Fitting a minibinder to a Paracoccus monooxygenase

A lysine projects from a helix of our target, a monooxygenase from Paracoccus, offering both a positive tip and a greasy stem. Beyond it the helix turns alanine-rich, and alongside runs an exposed strand edge.

Target sequence: MQLIVRYTHADPATFRTAFDADAEDRGRNGLTLLQLWREDDGHSWALFQVGNPKAARDYLKGAAAVFAAQAGVTATDAHFVETV

Starting binder, 67 residues: NSLPEIKITLTIPDMDDEEIIKNALKKLKSYAKKNGVVIYLKIKSEVDGKEKVRTFKVTGEEIEEIN

Structure prediction before any mutation:
């Protein structure tokens, strides 16, 4: 199971700094970064391996909102996906 | 004289757990107090094929649902 997220952000440098700083908190919730892409100056995509689906859902509803405030992220679109 | 406002939209696959949402709002309240900001959190999800949207105003002092 993986998680794909699109972030809308005000500033790509601020986003990247906060995103890198959040790695330990994500890791405690079973989210391991597989890939980070920049779509444009206002949008980035992340792909995570999900080691604990419950903890990942709890992170998205809780700590991800705090992360968003710190990172200047105005929208987070998250999707759990399976390999087919 | 107004506090800075932060607007956040979360589009997530599942929003039916009130305890999880309550915990998220508590963490945002602590953040809003520490940083002197007002946060407008919009949570969008799909429940039984229907879009559900909830909006909250979060300050360091209170949490208010504004639907």
């Amino acid at each position: 199971m993986q998680l794909i997220v699109r972030y809308t952000h005000a500033d790509p440098a601020t986003f990247r700094t906060a995103f890198d700083a959040d790695a330990e908190d994500r890791g405690r919730n079973g989210l391991t970064l597989l890939q980070l892409w920049r779509e444009d100056d206002g949008h980035s995509w992340a792909l995570f391996q999900v080691g604990n689906p419950k903890a990942a859902r709890d992170y998205l509803k809780g700590a991800a909102a705090v992360f968003a405030a710190q990172a200047g992220v105005t929208a987070t679109d998250a999707h759990f996906v399976e390999t087919v | 004289n107004s506090l800075p406002e932060i607007k956040i939209t979360l589009t997530i696959p599942d929003m039916d757990d009130e305890e999880i949402i309550k915990n998220a709002l508590k963490k945002l309240k602590s953040y809003a107090k520490k940083n002197g900001v007002v946060i407008y959190l919009k949570i969008k999800s799909e429940v039984d094929g229907k879009e559900k949207v909830r909006t909250f105003k979060v300050t360091g002092e209170e949490i208010e649902e504004i639907n």

That lysine is the target's Lys61, and the binder's Ile12 and Ile20 rest against it. The binder's first strand pairs with the target's strand through the backbones of binder Thr9 and Thr11, while its helix lies along the target's helix.

Every structure and binding verdict here is computed, not measured. Each variant makes several swaps in the reference, the best binder so far. Residues belong to the binder unless marked as the target's.

Variant 1. What comes of swapping isoleucine 6 to threonine, isoleucine 12 to glutamate and methionine 15 to phenylalanine? Result: predicted binding is weaker, and the start remains the reference. No reliable bound structure emerges. Ile12 lay against target Leu60 and Lys61, where a carboxylate may be costly to bury despite the nearby positive charge.

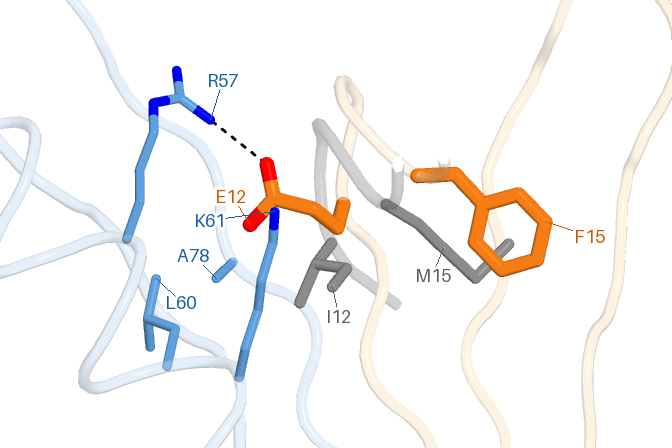
Isoleucine 12 to glutamate and methionine 15 to phenylalanine near target Leu60 and Lys61, with old side chains gray, new ones orange and target residues blue. Dashes in these pictures mark polar contacts in a single prediction; the description keeps to bonds found in a majority of the models.

Variant 2. How about serine 2 to asparagine, isoleucine 6 to glutamine and leucine 41 to tyrosine? Result: predicted binding is much stronger, making this the reference. None of the old residues held a steady target contact. Now Gln6 hydrogen-bonds to the backbone of target Ala69, while Tyr41 bonds to that of target Lys61 and leans on target Ala65. Asn2 stays clear, so the other two swaps probably matter more.

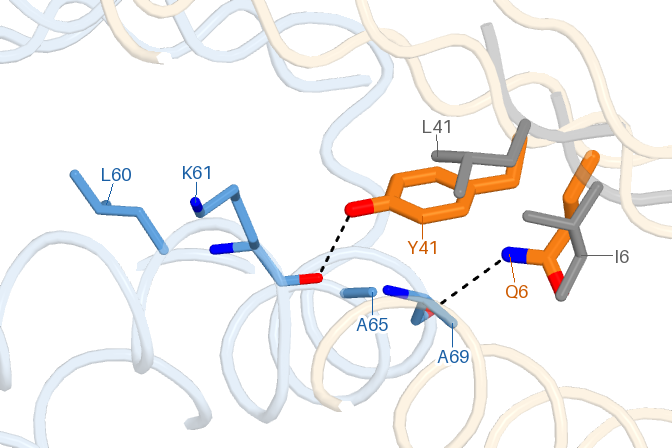
Leucine 41 to tyrosine and isoleucine 6 to glutamine, with target Lys61, Ala65 and Ala69.

Variant 3. What follows from threonine 9 to tyrosine, proline 13 to phenylalanine, aspartate 14 to glutamate and methionine 15 to glutamine? Result: predicted affinity is far lower, and the binder's placement becomes uncertain. Thr9 paired with the target strand, Pro13 met target Phe80, and Asp14 formed a salt bridge with target Arg57. The swaps may unsettle strand and loop together.

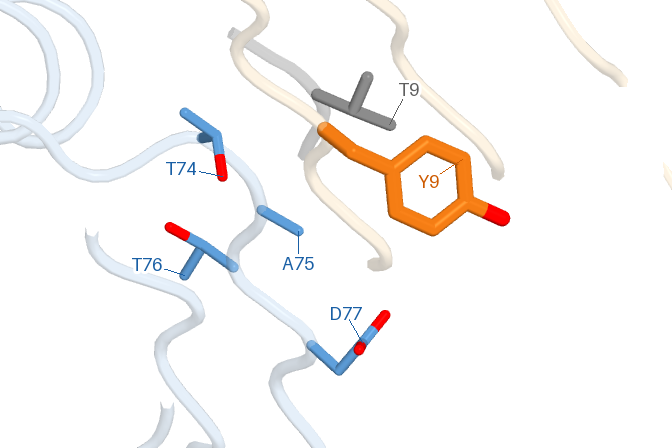
Threonine 9 to tyrosine beside target Thr74 and Thr76.

Variant 4. What about leucine 10 to isoleucine, alanine 24 to glycine and lysine 52 to valine? Result: the modelled interaction gets stronger, and this becomes the reference. Position 10 keeps target Thr76 and trades target Lys61 for Leu60, its beta-branched shape perhaps suiting the strand. Gly24 only grazes target Gly62, where alanine rested, and Val52 makes no lasting contact. Target Lys61 regains Ile12 and gains a salt bridge with Asp14, but loses its hydrogen bond to Tyr41.

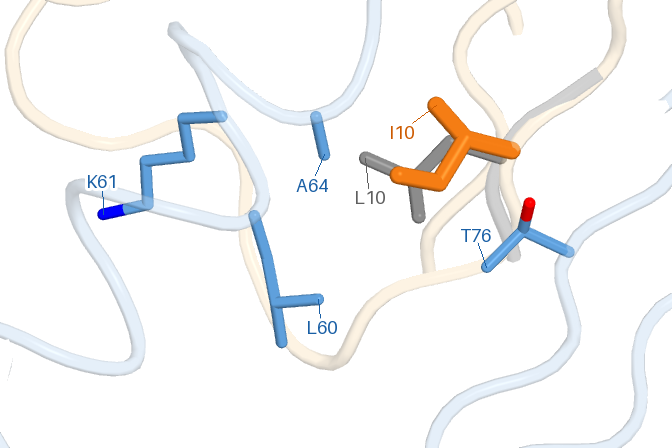
Leucine 10 to isoleucine among target Leu60, Lys61 and Thr76.

Variant 5. How does the binder take isoleucine 8 to leucine, isoleucine 10 to valine, aspartate 16 to tryptophan and tyrosine 41 to tryptophan? Result: the set is predicted to be very damaging. Both tryptophans lie against target Lys61, possibly displacing Asp14, whose salt bridge disappears. The shorter Val10 misses target Leu60, and Pro13 leaves target Phe80.

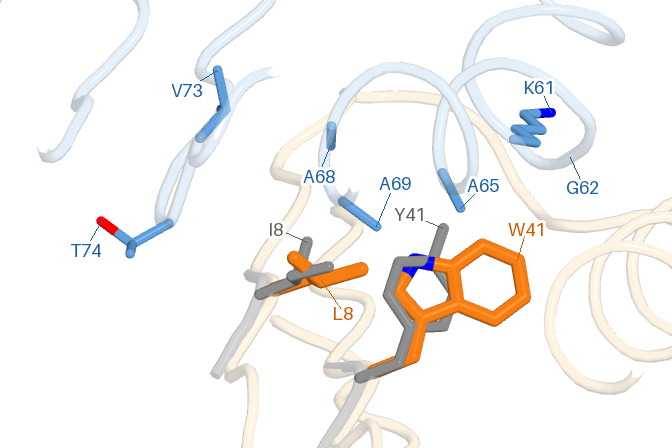
Isoleucine 8 to leucine and tyrosine 41 to tryptophan, with target Lys61, Ala65 and Ala68.

Variant 6. What happens with isoleucine 12 to aspartate, aspartate 14 to tryptophan and aspartate 16 to tyrosine? Result: predicted binding is much weaker, with no dependable model of the complex. All three old residues engaged target Lys61. Adding charge at a greasy contact while removing it from a salt bridge plausibly mismatches both parts of that lysine.

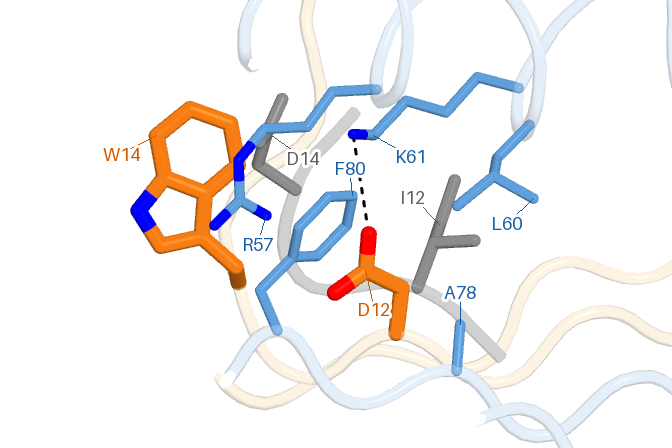
Isoleucine 12 to aspartate and aspartate 14 to tryptophan near target Arg57, Leu60 and Lys61.

Variant 7. Where do glutamine 6 to arginine, methionine 15 to leucine and isoleucine 20 to alanine lead? Result: the modelled interaction gets far weaker. The contacts hardly explain it, since all three positions keep their partners. Ala20 may simply cover less of target Asp58 and Lys61 than isoleucine does.

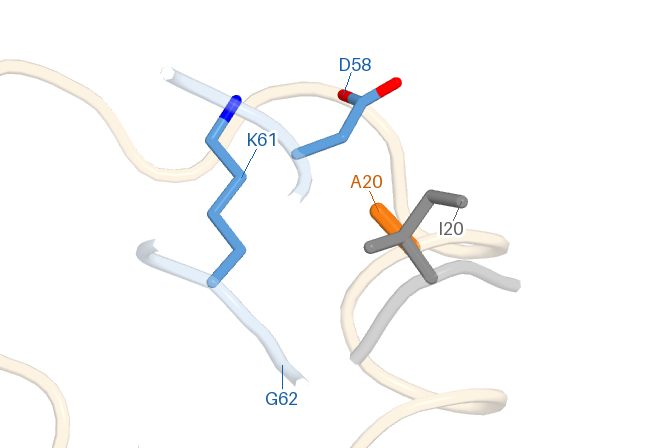
Isoleucine 20 to alanine opposite target Asp58 and Lys61.

Variant 8. What of isoleucine 8 to leucine, isoleucine 20 to glutamate and lysine 27 to phenylalanine? Result: predicted affinity is much lower, and the binder finds no convincing position. Repulsion is one possible cause, since glutamate replaces a hydrophobic residue that touched the target's acidic Asp58.

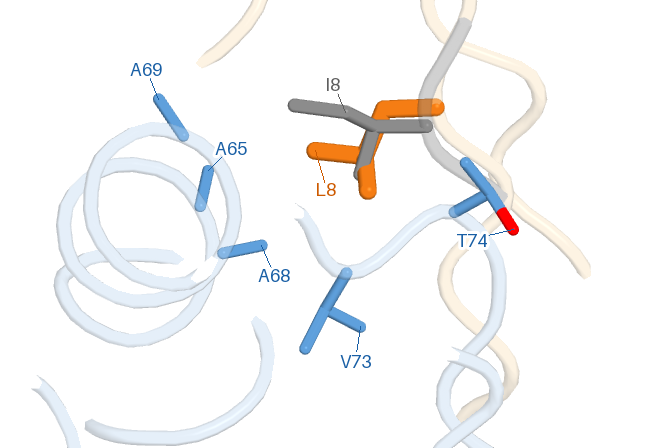
Isoleucine 8 to leucine beside target Ala68 and Ala69.

Variant 9. How do glutamine 6 to serine, isoleucine 8 to tyrosine and isoleucine 10 to serine fare? Result: together they are predicted to be severely damaging, leaving the bound arrangement unclear. Ser6 may fall short of target Ala69, Tyr8 may crowd target Ala68, and Ser10 offers little to replace isoleucine against target Leu60.

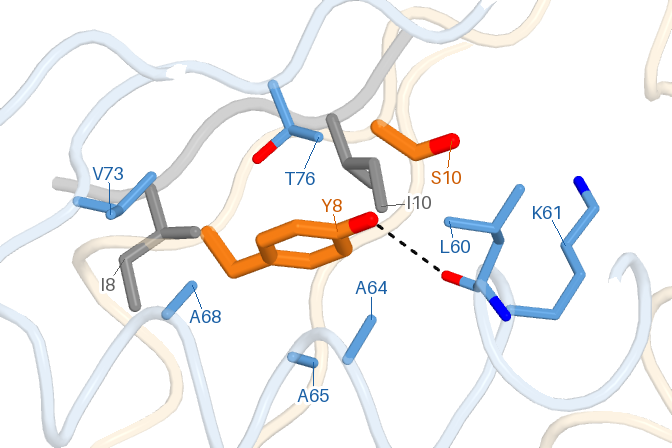
Isoleucine 8 to tyrosine and isoleucine 10 to serine, with target Leu60, Ala68 and Thr76.

Variant 10. What is the effect of proline 13 to threonine, aspartate 14 to methionine, methionine 15 to glutamine and leucine 28 to valine? Result: predicted binding is far weaker, without a trustworthy structure. Methionine cannot reproduce the salt bridge to target Lys61, and valine has less reach than Leu28 had toward target Ala65 and Val66. Either could contribute.

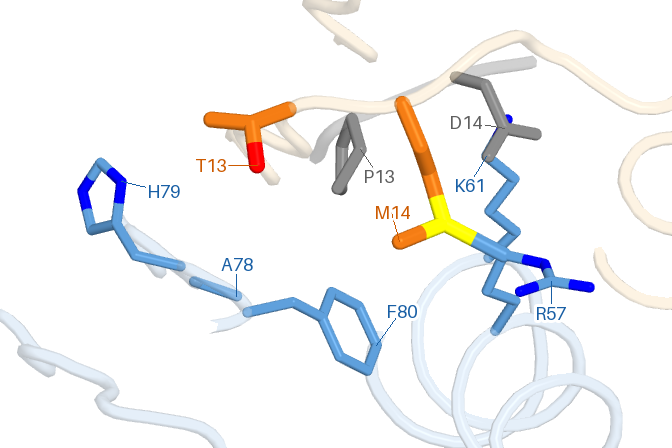
Proline 13 to threonine and aspartate 14 to methionine near target Arg57, Lys61 and Phe80.

Variant 11. What do isoleucine 8 to leucine, aspartate 14 to glutamate and isoleucine 21 to threonine bring? Result: much lower predicted affinity. Leu8 still covers target Ala68 and Ala69, the salt bridge from position 14 moves from target Lys61 to Arg57, and position 21 loses a faint touch on that lysine. These modest shifts leave the size of the drop unexplained.

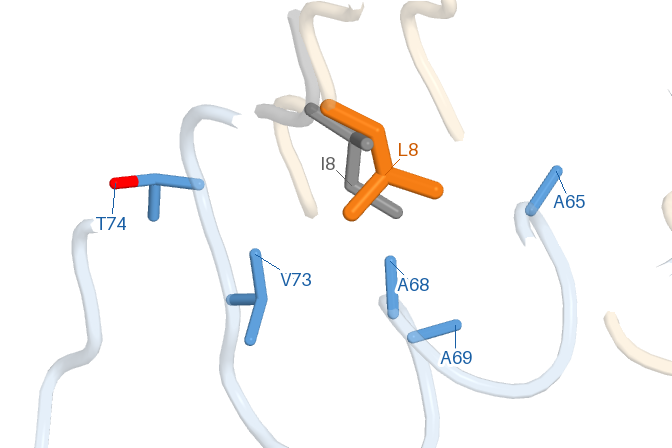
Isoleucine 8 to leucine among target Ala68, Ala69 and Val73.

Variant 12. How about glutamine 6 to tyrosine, aspartate 14 to proline and tyrosine 31 to tryptophan? Result: the modelled interaction gets much weaker, and its geometry is in doubt. Gln6 and Tyr31 both hydrogen-bonded to the backbone of target Ala69, which bulkier replacements may not manage. Proline also removes the charge that paired with target Lys61.

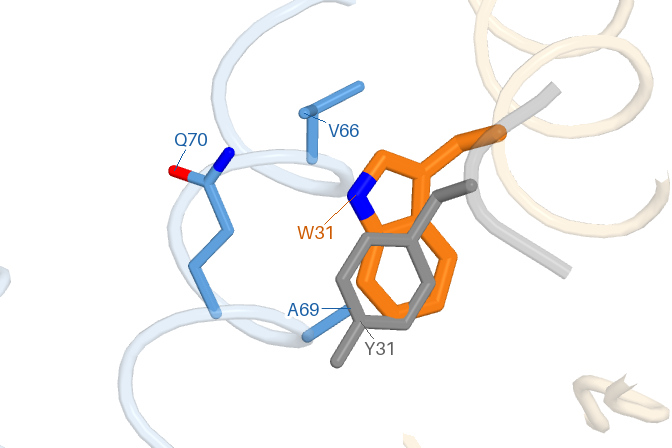
Tyrosine 31 to tryptophan beside target Val66, Ala69 and Gln70.

Variant 13. What comes of isoleucine 12 to valine, methionine 15 to leucine, isoleucine 43 to leucine and isoleucine 66 to leucine? Result: predicted affinity is higher, and all four swaps enter the reference. Val12 retains target Leu60 and Lys61, Leu15 still brushes that lysine, Leu43 newly does so, and Leu66 stays clear. Ile10 shifts from target Leu60 to Ala64 and Ala65, suggesting subtle repacking, though no single swap can take credit.

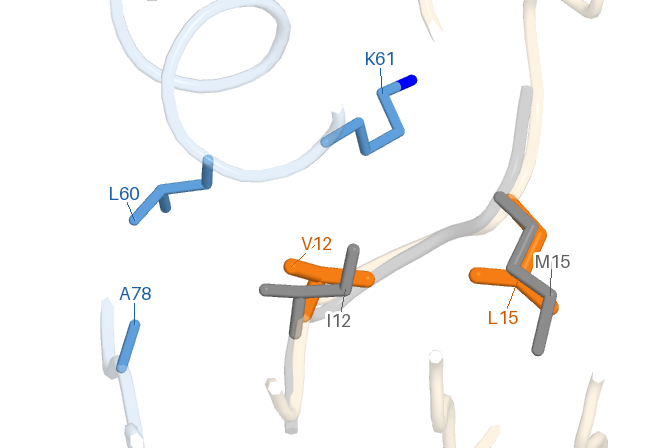
Isoleucine 12 to valine and methionine 15 to leucine near target Leu60 and Lys61.

Variant 14. What happens with lysine 7 to leucine, isoleucine 20 to phenylalanine and tyrosine 31 to arginine? Result: predicted binding is far weaker, and the binder cannot be placed reliably. Phenylalanine may not fit where Ile20 met target Asp58 and Lys61, while arginine gives up the ring that covered target Ala69 and Gln70.

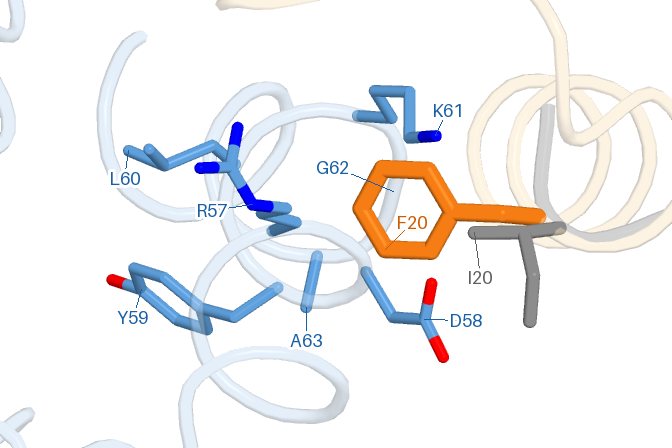
Isoleucine 20 to phenylalanine, overlaid on the reference pose, with target Asp58 and Lys61.

Variant 15. Where do proline 13 to alanine, isoleucine 20 to valine, isoleucine 21 to valine and tyrosine 41 to tryptophan lead? Result: the combination is predicted to be highly damaging. Val20 keeps its partners, and target Lys61 gains Trp41 while losing position 21. Ala13 loses proline's contacts with target Arg57 and Phe80, and Thr11 loses its backbone bond to target Ala78, suggesting that the strand pairing frays.

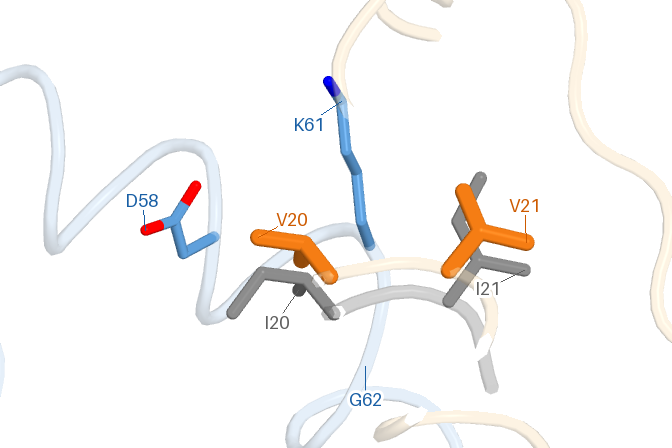
Isoleucine 20 to valine and isoleucine 21 to valine opposite target Asp58, Lys61 and Gly62.

Variant 16. What about lysine 7 to leucine, isoleucine 8 to glutamate, isoleucine 10 to threonine and leucine 28 to valine? Result: the modelled interaction gets far weaker, yielding no credible complex. Ile8, Ile10 and Leu28 covered the target's alanine-rich stretch, which probably offers little to charged, polar or shorter replacements.

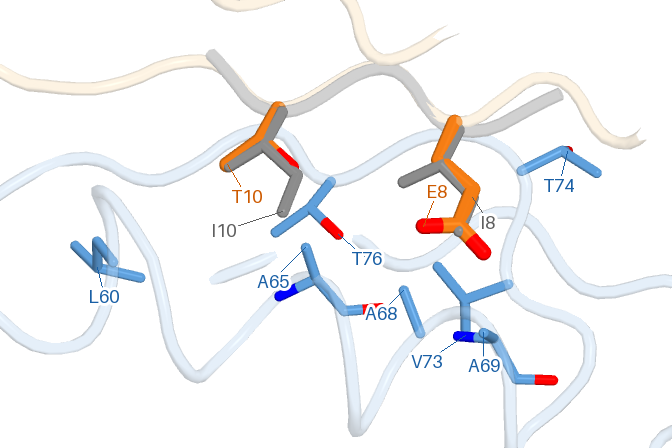
Isoleucine 8 to glutamate and isoleucine 10 to threonine, with target Ala65, Ala68 and Thr76.

Variant 17. How do isoleucine 8 to threonine, valine 12 to tyrosine and lysine 27 to isoleucine fare? Result: predicted affinity is much lower, and the binding mode is unresolved. Threonine brings a hydroxyl to where Ile8 met target Ala68 and Ala69, and tyrosine may overfill valine's space by target Leu60 and Lys61.

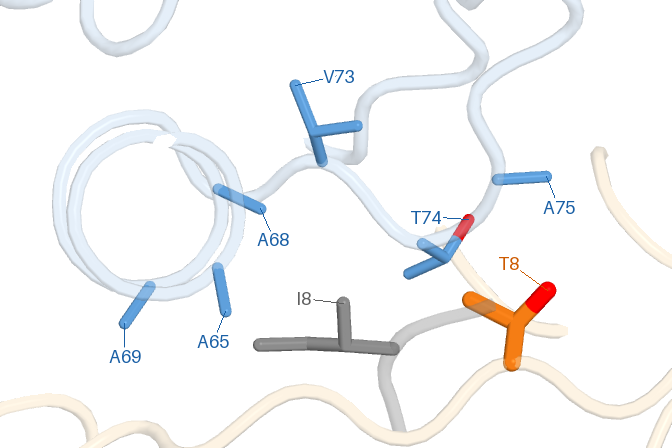
Isoleucine 8 to threonine beside target Ala68 and Ala69.

Variant 18. What follows from aspartate 14 to leucine, isoleucine 20 to glutamate and leucine 43 to asparagine? Result: predicted binding is much weaker, with no clear bound position. Leucine cannot keep Asp14's salt bridges to target Arg57 and Lys61, and Glu20 may again be repelled by target Asp58.

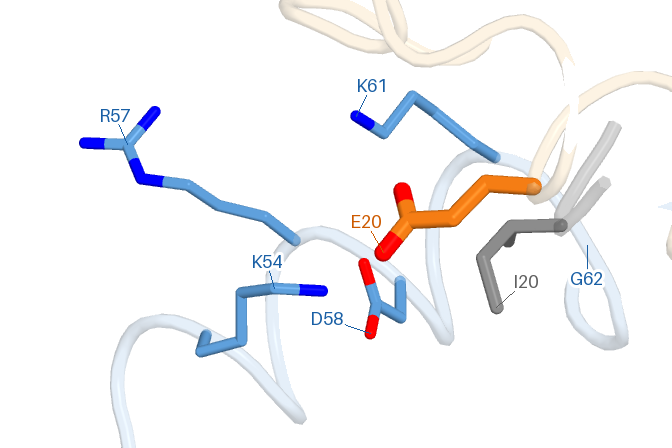
Isoleucine 20 to glutamate, overlaid on the reference pose, with target Arg57, Asp58 and Lys61.

The best design is variant 13, which also carries the swaps of variants 2 and 4. Its interface is modelled with confidence, and its predicted binding is far stronger than the start's.

Final sequence: NNLPEQKITITVPDLDDEEIIKNGLKKLKSYAKKNGVVIYYKLKSEVDGKEVVRTFKVTGEEIEELN

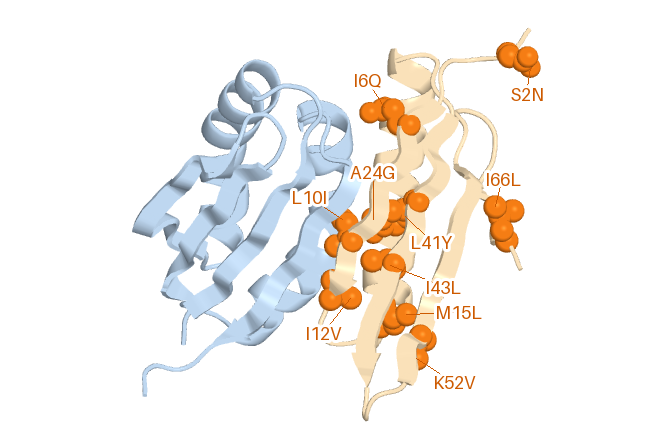
The final complex, with the target pale blue, the binder pale orange and side chains that differ from the start as orange spheres.

What does this target want? Because swaps came in groups, preferences at single positions are inferences. The predictions favor a binder strand whose backbone at Thr9 and Thr11 pairs with target Thr74, Thr76 and Ala78, while branched hydrophobic side chains at 8, 10 and 12 face the target helix. Leu28, Tyr31 and Tyr41 cover more of that helix, and Gln6 and Tyr31 donate hydrogen bonds to the backbone of target Ala69.

Around target Lys61, the predictions favor aliphatic packing from Val12 and Ile20, with Asp14 pairing with both that lysine and target Arg57, and Pro13 resting on target Phe80. They disfavor variants that put acids at 8, 12 or 20, aromatic rings at those same positions, small polar residues at 8 or 10, or tryptophan at 31 or 41. Every variant that replaces Ile8, Pro13, Asp14 or Ile20, even conservatively, is predicted to bind far more weakly.